# Substitutions in a nanobody against a DUF4157 domain-containing protein

Target, a DUF4157 domain-containing protein from Cytophagales: MKFKGFLLNVSFLWVEGMAFFPFILLRHKSPDRFLLNHERIHLKQQLELGLILFYIWYLTEYLIRLARYRKHYLAYLHISFEKEAYQNQGDLDYLKTRTFWAFWKYL

Starting nanobody, numbered sequentially along the chain: EVQLVESGGGLVQPGGSLTLSCAASGFTFSDYNMAWYRQAPGKKRELVAFIVGEYTPSYMDSVKGRFTISRDNAKNSVYLQMNSLRAEDTAVYYCAASYPFSGGKSWGQGTLVTVSS

Here is the predicted structure of the unmutated complex.
């Protein structure tokens, strides 16, 4: 099943886009396609872990990375979910061949 | 305040090459995602290339293999190497900076690239 998510336009969103299974929240009506692919990678991660565990894991990794790097941006970039998403967002066919729990390789 | 200044645009023949540069100031350059956009006459601005940290850059399909985005954090600069230029690449090219935890983008003034014989 190739679920792409339900797109919701949220004009007051503080970021450009956010994945919240089954929805992708978008600040602008015409998102860049790399942004869409990025958020669809997150939907797959959320489907694999469940939404609650995904965010608990996300926050836990963030805090560990923040303690290590002491910079918000570096902590964010080194979260395994974000590493997977950023590394692969430019390949619009990535989700066709993505393996189960692929984010694990980015820990 | 964020300032982005593009340079390197000009007139070039089809099949030629051009390097665009974008000098950044007024922010911590290494904390920002950088991109090149372009806007052809009568068209909406479109994302050409996007670079985040040390990750593999993203490119629109029509420029893959011809364009290369790179950044030099020591020089607070981002570059777009454009090879095998085509008439359809004619546009004003804009440098853009974004911070991942806030919406919106900062834009430069643009630099015109014209591909014509």
């Amino acid at each position: 099943m190739k679920f792409k998510g339900f797109l919701l336009n949220v004009s007051f969103l503080w970021v450009e886009g956010m994945a919240f299974f089954p929805f992708i929240l978008l600040r602008h009506k015409s998102p860049d396609r790399f942004l869409l692919n990025h958020e669809r990678i997150h939907l797959k991660q959320q489907l694999e872990l469940g939404l609650i565990l995904f965010y608990i894991w996300y926050l836990t990794e963030y805090l560990i990375r923040l303690a290590r790097y002491r910079k918000h941006y570096l902590a964010y970039l080194h979260i395994s979910f974000e590493k997977e998403a950023y590394q692969n967002q430019g390949d619009l066919d990535y989700l066709k061949t993505r393996t189960f729990w692929a984010f694990w390789k980015y820990l | 305040e964020v300032q982005l200044v593009e340079s390197g645009g000009g007139l070039v023949q089809p099949g030629g090459s051009l390097t665009l540069s974008c000098a950044a100031s007024g922010f911590t350059f290494s904390d920002y995602n950088m991109a090149w956009y372009r806007q052809a006459p009568g068209k909406k601005r479109e994302l050409v290339a996007f670079i985040v940290g040390e990750y593999t850059p993203s490119y629109m399909d029509s420029v893959k293999g011809r364009f290369t985005i790179s950044r030099d954090n020591a020089k607070n600069s981002v570059y777009l190497q454009m090879n095998s230029l085509r008439a359809e690449d004619t546009a004003v090219y804009y440098c853009a900076a974004s911070y991942p935890f806030s919406g919106g983008k900062s834009w430069g003034q643009g630099t015109l690239v014209t591909v014509s014989s």

None of these binders was made or assayed; structures and outcomes alike were computed.

## Mutant 1: F101L

The prediction for F101L, in the binder's CDR3, was worse binding. The phenylalanine had rested against target H72 and Y76, whereas leucine kept only Y76. The smaller side chain probably could not span both rings, and it gained nothing in exchange. The starting design remained the template, the best design so far and the basis for the next mutant.

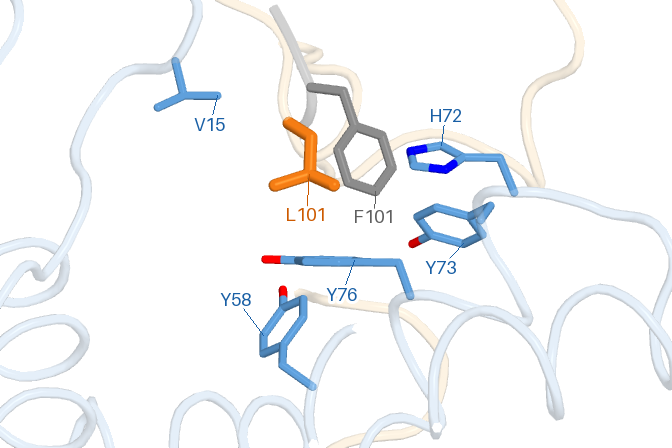
F101L beside target H72 and Y76, with the old side chain in gray, the new one in orange and target residues in blue. Dashes in these pictures mark polar contacts in a single prediction; a bond that most other predictions lack is treated as absent in the text.

## Mutant 2: V52L

Given V52L, binding was expected to be greatly diminished. In the template, this CDR2 valine lay against target Y86; with leucine, the nanobody could not be placed reliably on the target. The space beside Y86 may have been too tight for a longer side chain, and valine was retained.

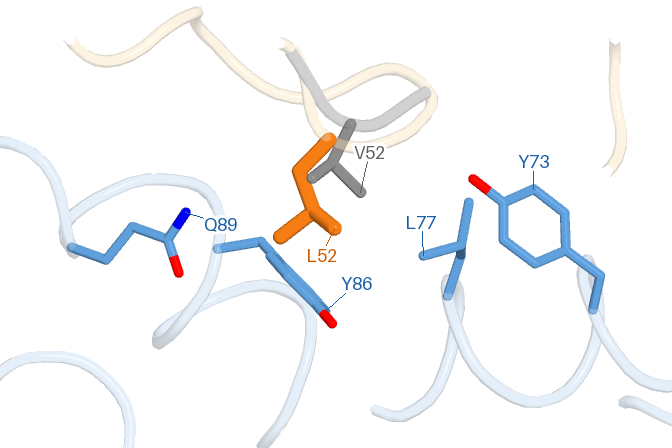
V52L laid onto the template's pose, near target Y73, L77 and Y86.

## Mutant 3: N33W

Once N33W was introduced, the nanobody became a much weaker binder in the prediction. The CDR1 asparagine had formed a hydrogen bond with target Y73, and the mutant had no dependable bound arrangement. A bulky indole presumably fitted poorly where a small polar amide had served. The substitution was dropped.

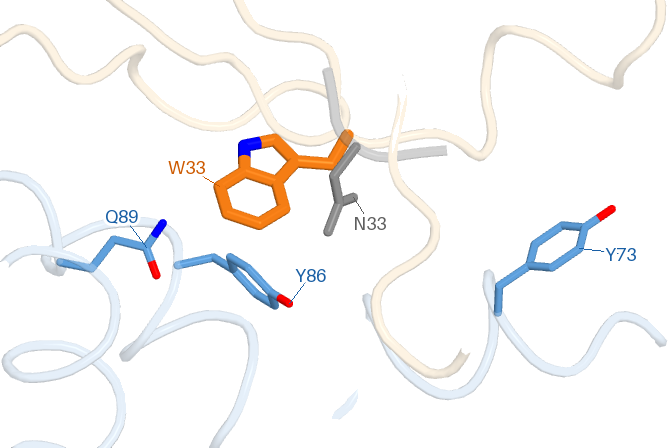
N33W with target Y73, Y86 and Q89.

## Mutant 4: P100T

The P100T mutant showed a loss of predicted affinity. Proline in CDR3 had touched target Y73 and Y76, but threonine reached only Y76. Although some packing appeared elsewhere, binder Y37 lost its hydrogen bond to target D32, and binder T56 its bonds to target Q87. Such scattered changes suggested that the rigid proline helped seat the whole binder, and it stayed in the template.

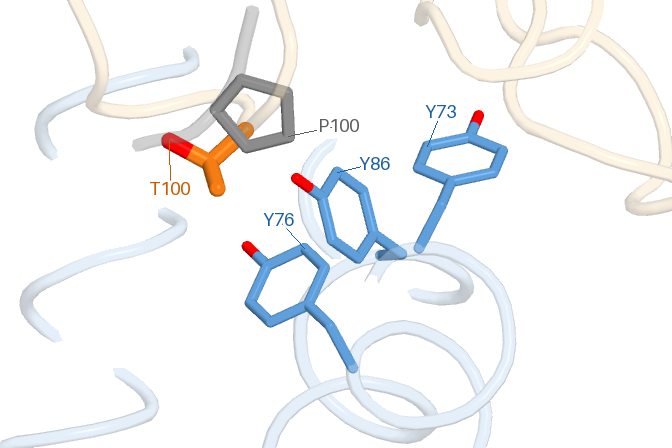
P100T next to target Y73 and Y76.

## Mutant 5: Y55E

For binding to the target, Y55E was predicted to be strongly detrimental. This CDR2 tyrosine had lain against target L77, K83 and Y86 and hydrogen-bonded to the backbone of L77. Glutamate might have been thought a partner for K83, yet no credible complex emerged. A charge apparently could not replace the broad aromatic surface, so tyrosine was kept.

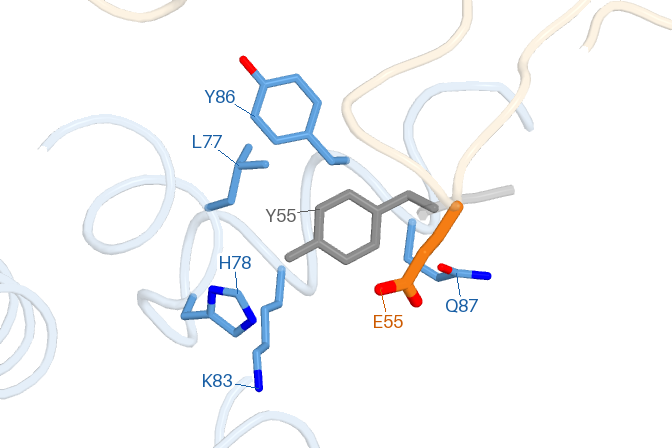
Y55E superimposed on the template's pose, among target L77, K83 and Y86.

## Mutant 6: K105M

The computed verdict on K105M was worse binding. The CDR3 lysine had only grazed target E16 and D32. Methionine instead met target F34 and Q89, with the binder docked differently. Even a loosely engaged positive charge may have helped orient the nanobody toward the acidic residues. The template was unchanged.

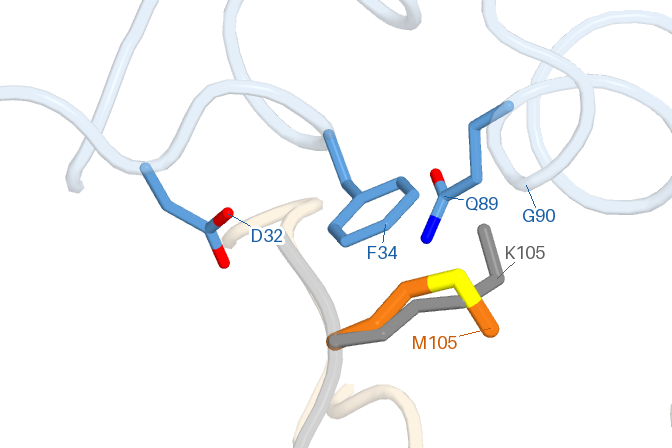
K105M with the earlier binder laid onto the new pose, near target D32, F34 and Q89.

## Mutant 7: F101V

With F101V, the expected binding was sharply reduced. The contacts of phenylalanine with target H72 and Y76 gave way to a complex too uncertain to interpret. Valine is short and branches close to the backbone, so it may have surrendered those contacts without favoring a useful alternative shape for CDR3. It was not carried forward.

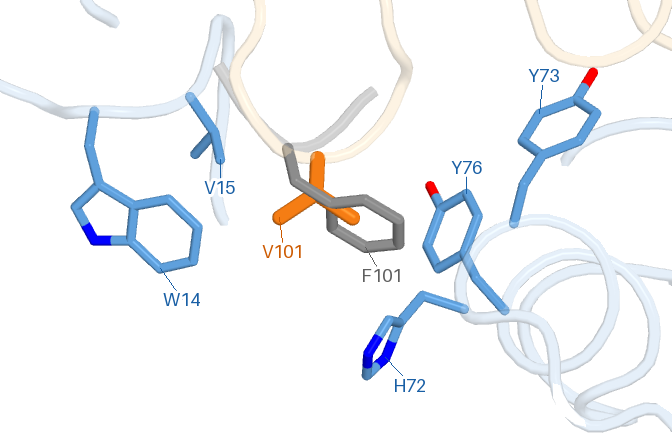
F101V alongside target V15, H72 and Y76.

## Mutant 8: V52G

After V52G was made, the nanobody was modelled as a far weaker binder, with no well-defined position on the target. Glycine removed the side chain that had touched target Y86 and probably loosened CDR2 as well. Together with V52L, this suggested that the site needed some side chain but had limited room. The template again kept valine.

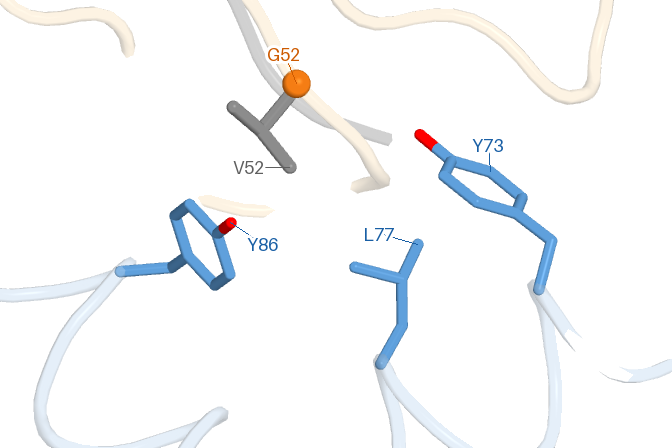
V52G placed on the template's pose, with target Y73, L77 and Y86.

## Mutant 9: S58R+Y59F

The CDR2 double mutant S58R+Y59F lost predicted affinity. Serine had touched target F34 and hydrogen-bonded to the backbone of target G90; arginine lay against G90 and bonded to the backbone of target Q87 instead. Binder Y59 had only brushed F34, and phenylalanine made no lasting contact. Binder T56 also lost its backbone hydrogen bond to Q87. The effects of the two substitutions could not be separated, and neither was kept.

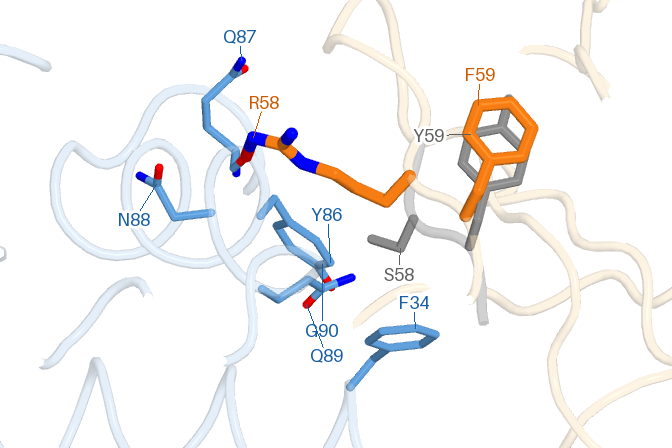
S58R+Y59F near target F34, Q87 and G90.

## Mutant 10: V52A

For predicted binding, V52A was beneficial. Alanine preserved valine's contact with target Y86, while binder N33 gained a hydrogen bond to that tyrosine and binder F50 came to rest against it. The backbone of binder Y32 also bonded to target Y73. A methyl group seemed large enough to maintain packing yet small enough to let its neighbors approach. The V52A mutant became the template.

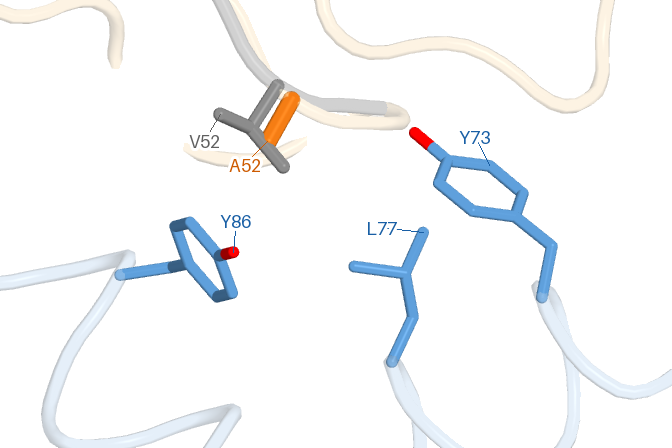
V52A beside target Y73, L77 and Y86.

## Mutant 11: F101P

The prediction for F101P was better binding. Proline kept the contact with target Y76, exchanged target H72 for V15, and formed a main-chain hydrogen bond with the backbone of target E16. Binder Y99 and P100 took up H72, although binder G103 lost its bonds to target W14 and R27. Unlike leucine or valine, proline restricts the backbone, which may have held CDR3 in a more favorable shape. The template now carried V52A+F101P.

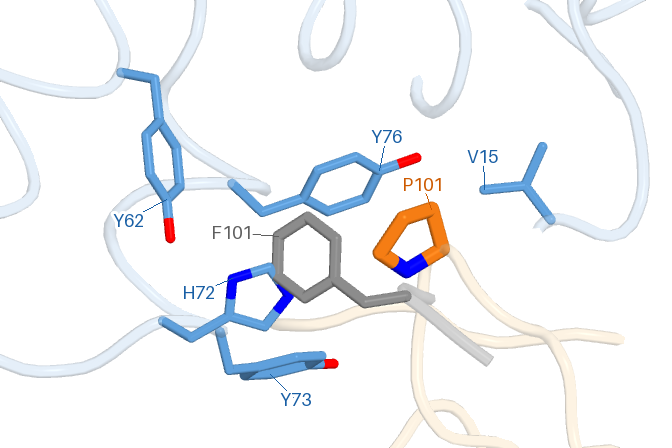
F101P among target V15, H72 and Y76.

## Mutant 12: S98Y+P101F

Given S98Y+P101F, binding was expected to fall far below that of the template. Neither serine nor tyrosine at CDR3 position 98 engaged the target steadily. The restored phenylalanine returned to target H72 and Y76, giving up proline's contacts with target V15 and E16, and binder E46 lost a salt bridge to target R33. The reversion probably contributed, but the share due to S98Y was unknown. Both were discarded.

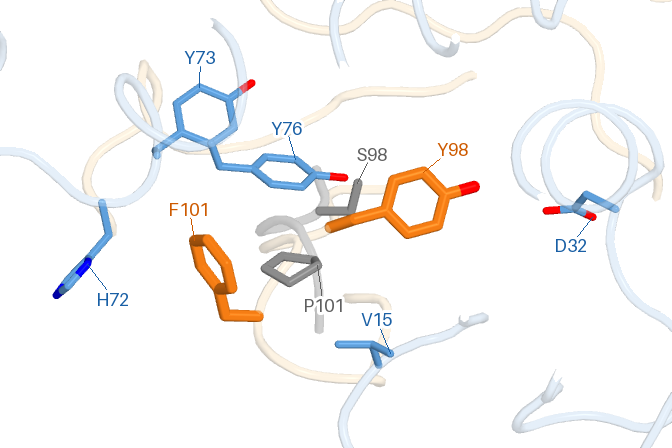
S98Y+P101F with target V15, D32, H72 and Y76.

## Mutant 13: S102R

Once S102R was in place, the nanobody became a weaker predicted binder. The backbone of this CDR3 serine had hydrogen-bonded to target R27, whereas arginine merely skimmed target W14. Binder G103 recovered its earlier hydrogen bonds, but binder P100 lost its bond to target H72 and binder P101 left target V15. A positive charge near R27 may have disturbed the loop. Serine was retained.

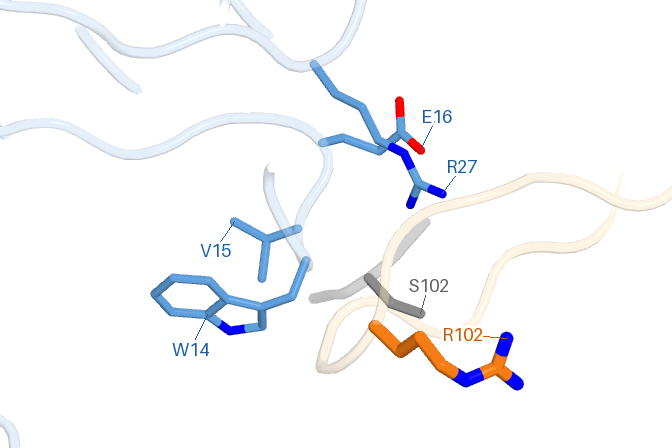
S102R near target W14, V15, E16 and R27.

## Mutant 14: P100M

The P100M mutant suffered a large loss of predicted affinity. Methionine still touched target Y73 and Y76, but packing against target H72 replaced the backbone hydrogen bond to it. The salt bridge from binder E46 to target R33 also disappeared. As with threonine, the likely cost was the loss of proline's constraint on the loop, which extra nonpolar surface did not repay. The template kept P100.

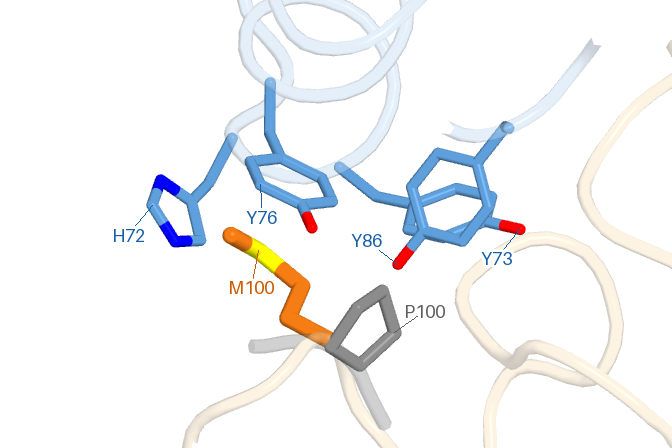
P100M against target H72, Y73 and Y76.

## Mutant 15: K105Q

For modelled binding, K105Q was highly detrimental. In the current template, the lysine formed salt bridges with target E16 and D32, which it had scarcely reached in the starting design. Neutral glutamine found no stable partner, and binder E46 and M60 both lost contact with target R33. Together with K105M, this pointed to a need for positive charge, and lysine stayed.

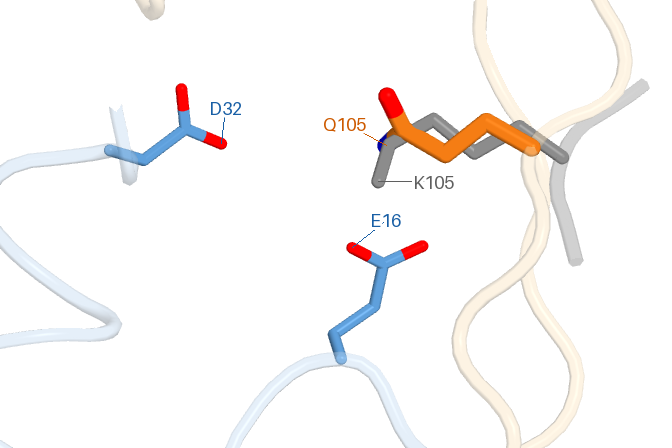
K105Q with target E16 and D32.

## Mutant 16: D31L

The computed verdict on D31L was much worse binding. The CDR1 aspartate had formed a salt bridge with target K71 while lying against target Y73. Leucine preserved only the packing, and other losses included the backbone bond from binder Y32 to Y73. The charge pair probably anchored this loop in a way that a similarly sized hydrocarbon could not. Aspartate remained in the template.

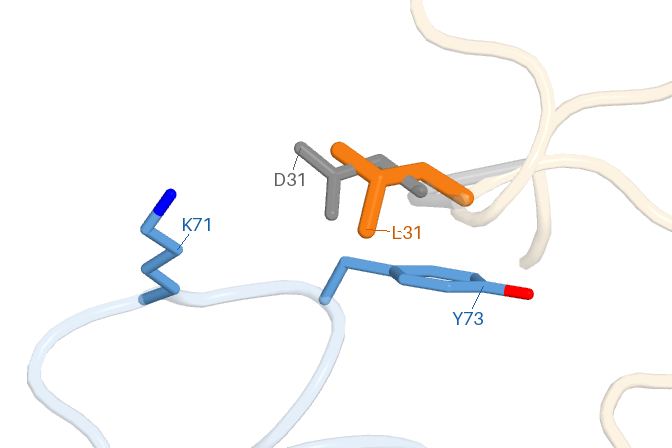
D31L beside target K71 and Y73.

## Mutant 17: T56L

With T56L, binding was expected to be severely diminished. This CDR2 threonine had hydrogen-bonded to target Q87 through both its backbone and its side chain. Leucine, which has no hydroxyl, simply leaned on target Y86 and Q87, and binder D61 came close to the likewise negative target D91. Lost hydrogen bonding and charge repulsion may both have contributed. The mutant was set aside.

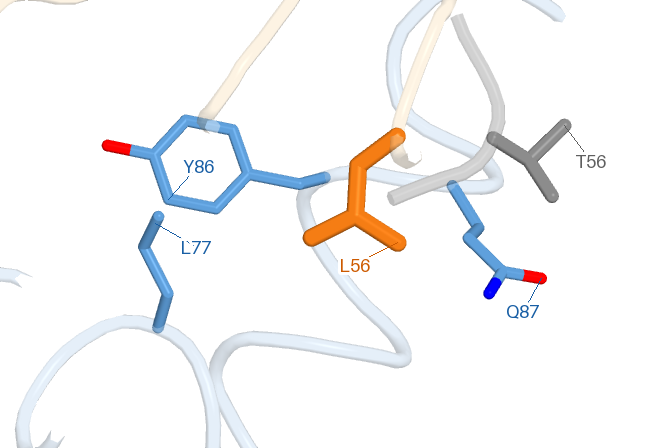
T56L with the earlier binder laid onto the new pose, near target L77, Y86 and Q87.

## Mutant 18: G53Y+S102F

Once G53Y+S102F was introduced, the nanobody became a tighter binder in the prediction. In CDR2, tyrosine kept glycine's backbone hydrogen bond to target Y73 and added packing across target Y73, L74, L77 and H78. In CDR3, phenylalanine traded serine's backbone bond to target R27 for contact with target W14.

Some interactions lapsed, including the bond from binder S58 to the backbone of target G90, but the new aromatic packing plausibly outweighed them. Neither substitution was tried alone, so the credit belonged to the pair, and both were carried forward.

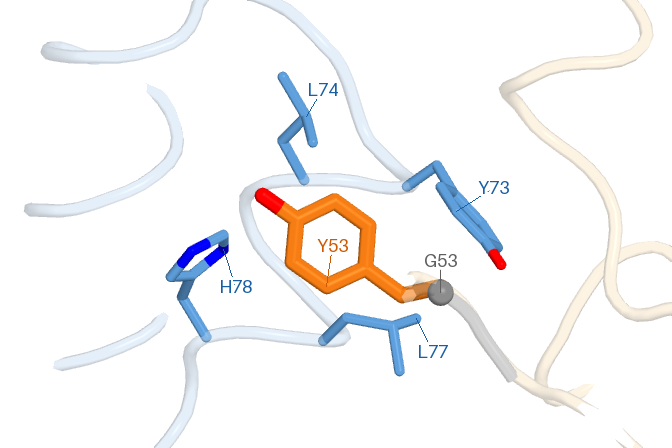
G53Y with target Y73, L74, L77 and H78.

## The combined substitutions: V52A+G53Y+F101P+S102F

The best design overall carried V52A+G53Y+F101P+S102F. It was predicted to bind far better than the starting nanobody, and its interface was modelled with confidence.

Final sequence: EVQLVESGGGLVQPGGSLTLSCAASGFTFSDYNMAWYRQAPGKKRELVAFIAYEYTPSYMDSVKGRFTISRDNAKNSVYLQMNSLRAEDTAVYYCAASYPPFGGKSWGQGTLVTVSS

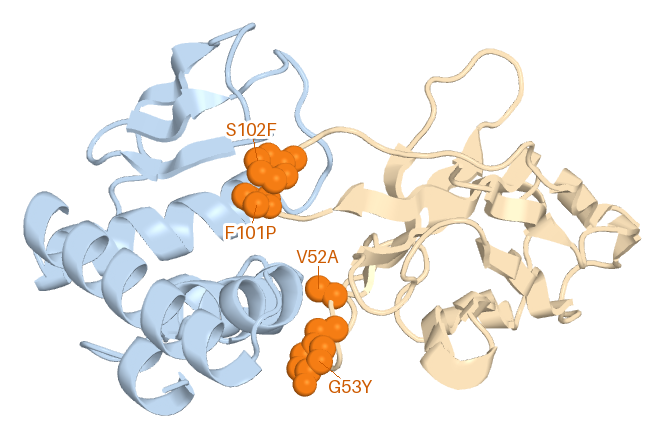
The whole final complex, with the target in pale blue, the binder in pale orange and the side chains that differ from the start as orange spheres.

The predictions favored a binder that covered the target's aromatic and nonpolar surface around Y73, Y76, L77 and Y86 with closely fitted side chains. In the binder's CDR2, this meant an aromatic residue at 55 and a small one at 52, where alanine outperformed valine and both glycine and leucine fared badly. In CDR3, prolines were preferred at 100 and 101, probably for loop shape as much as for packing. Aromatic rings at 53 and 102 were favored as a pair, extending coverage toward target L74 and H78 from one loop and target W14 from the other.

Around this surface, the predictions favored matched polar partners: an acid at binder 31 for target K71, a base at binder 105 for target E16 and D32, and small hydrogen-bonding side chains at binder 33 and 56 for target Y73 and Q87, respectively. The changes to avoid in the binder were hydrophobic replacements at these polar positions, loss of the charge at 105, glutamate at 55, arginine at 102, added bulk at 52 and removal of the CDR3 prolines.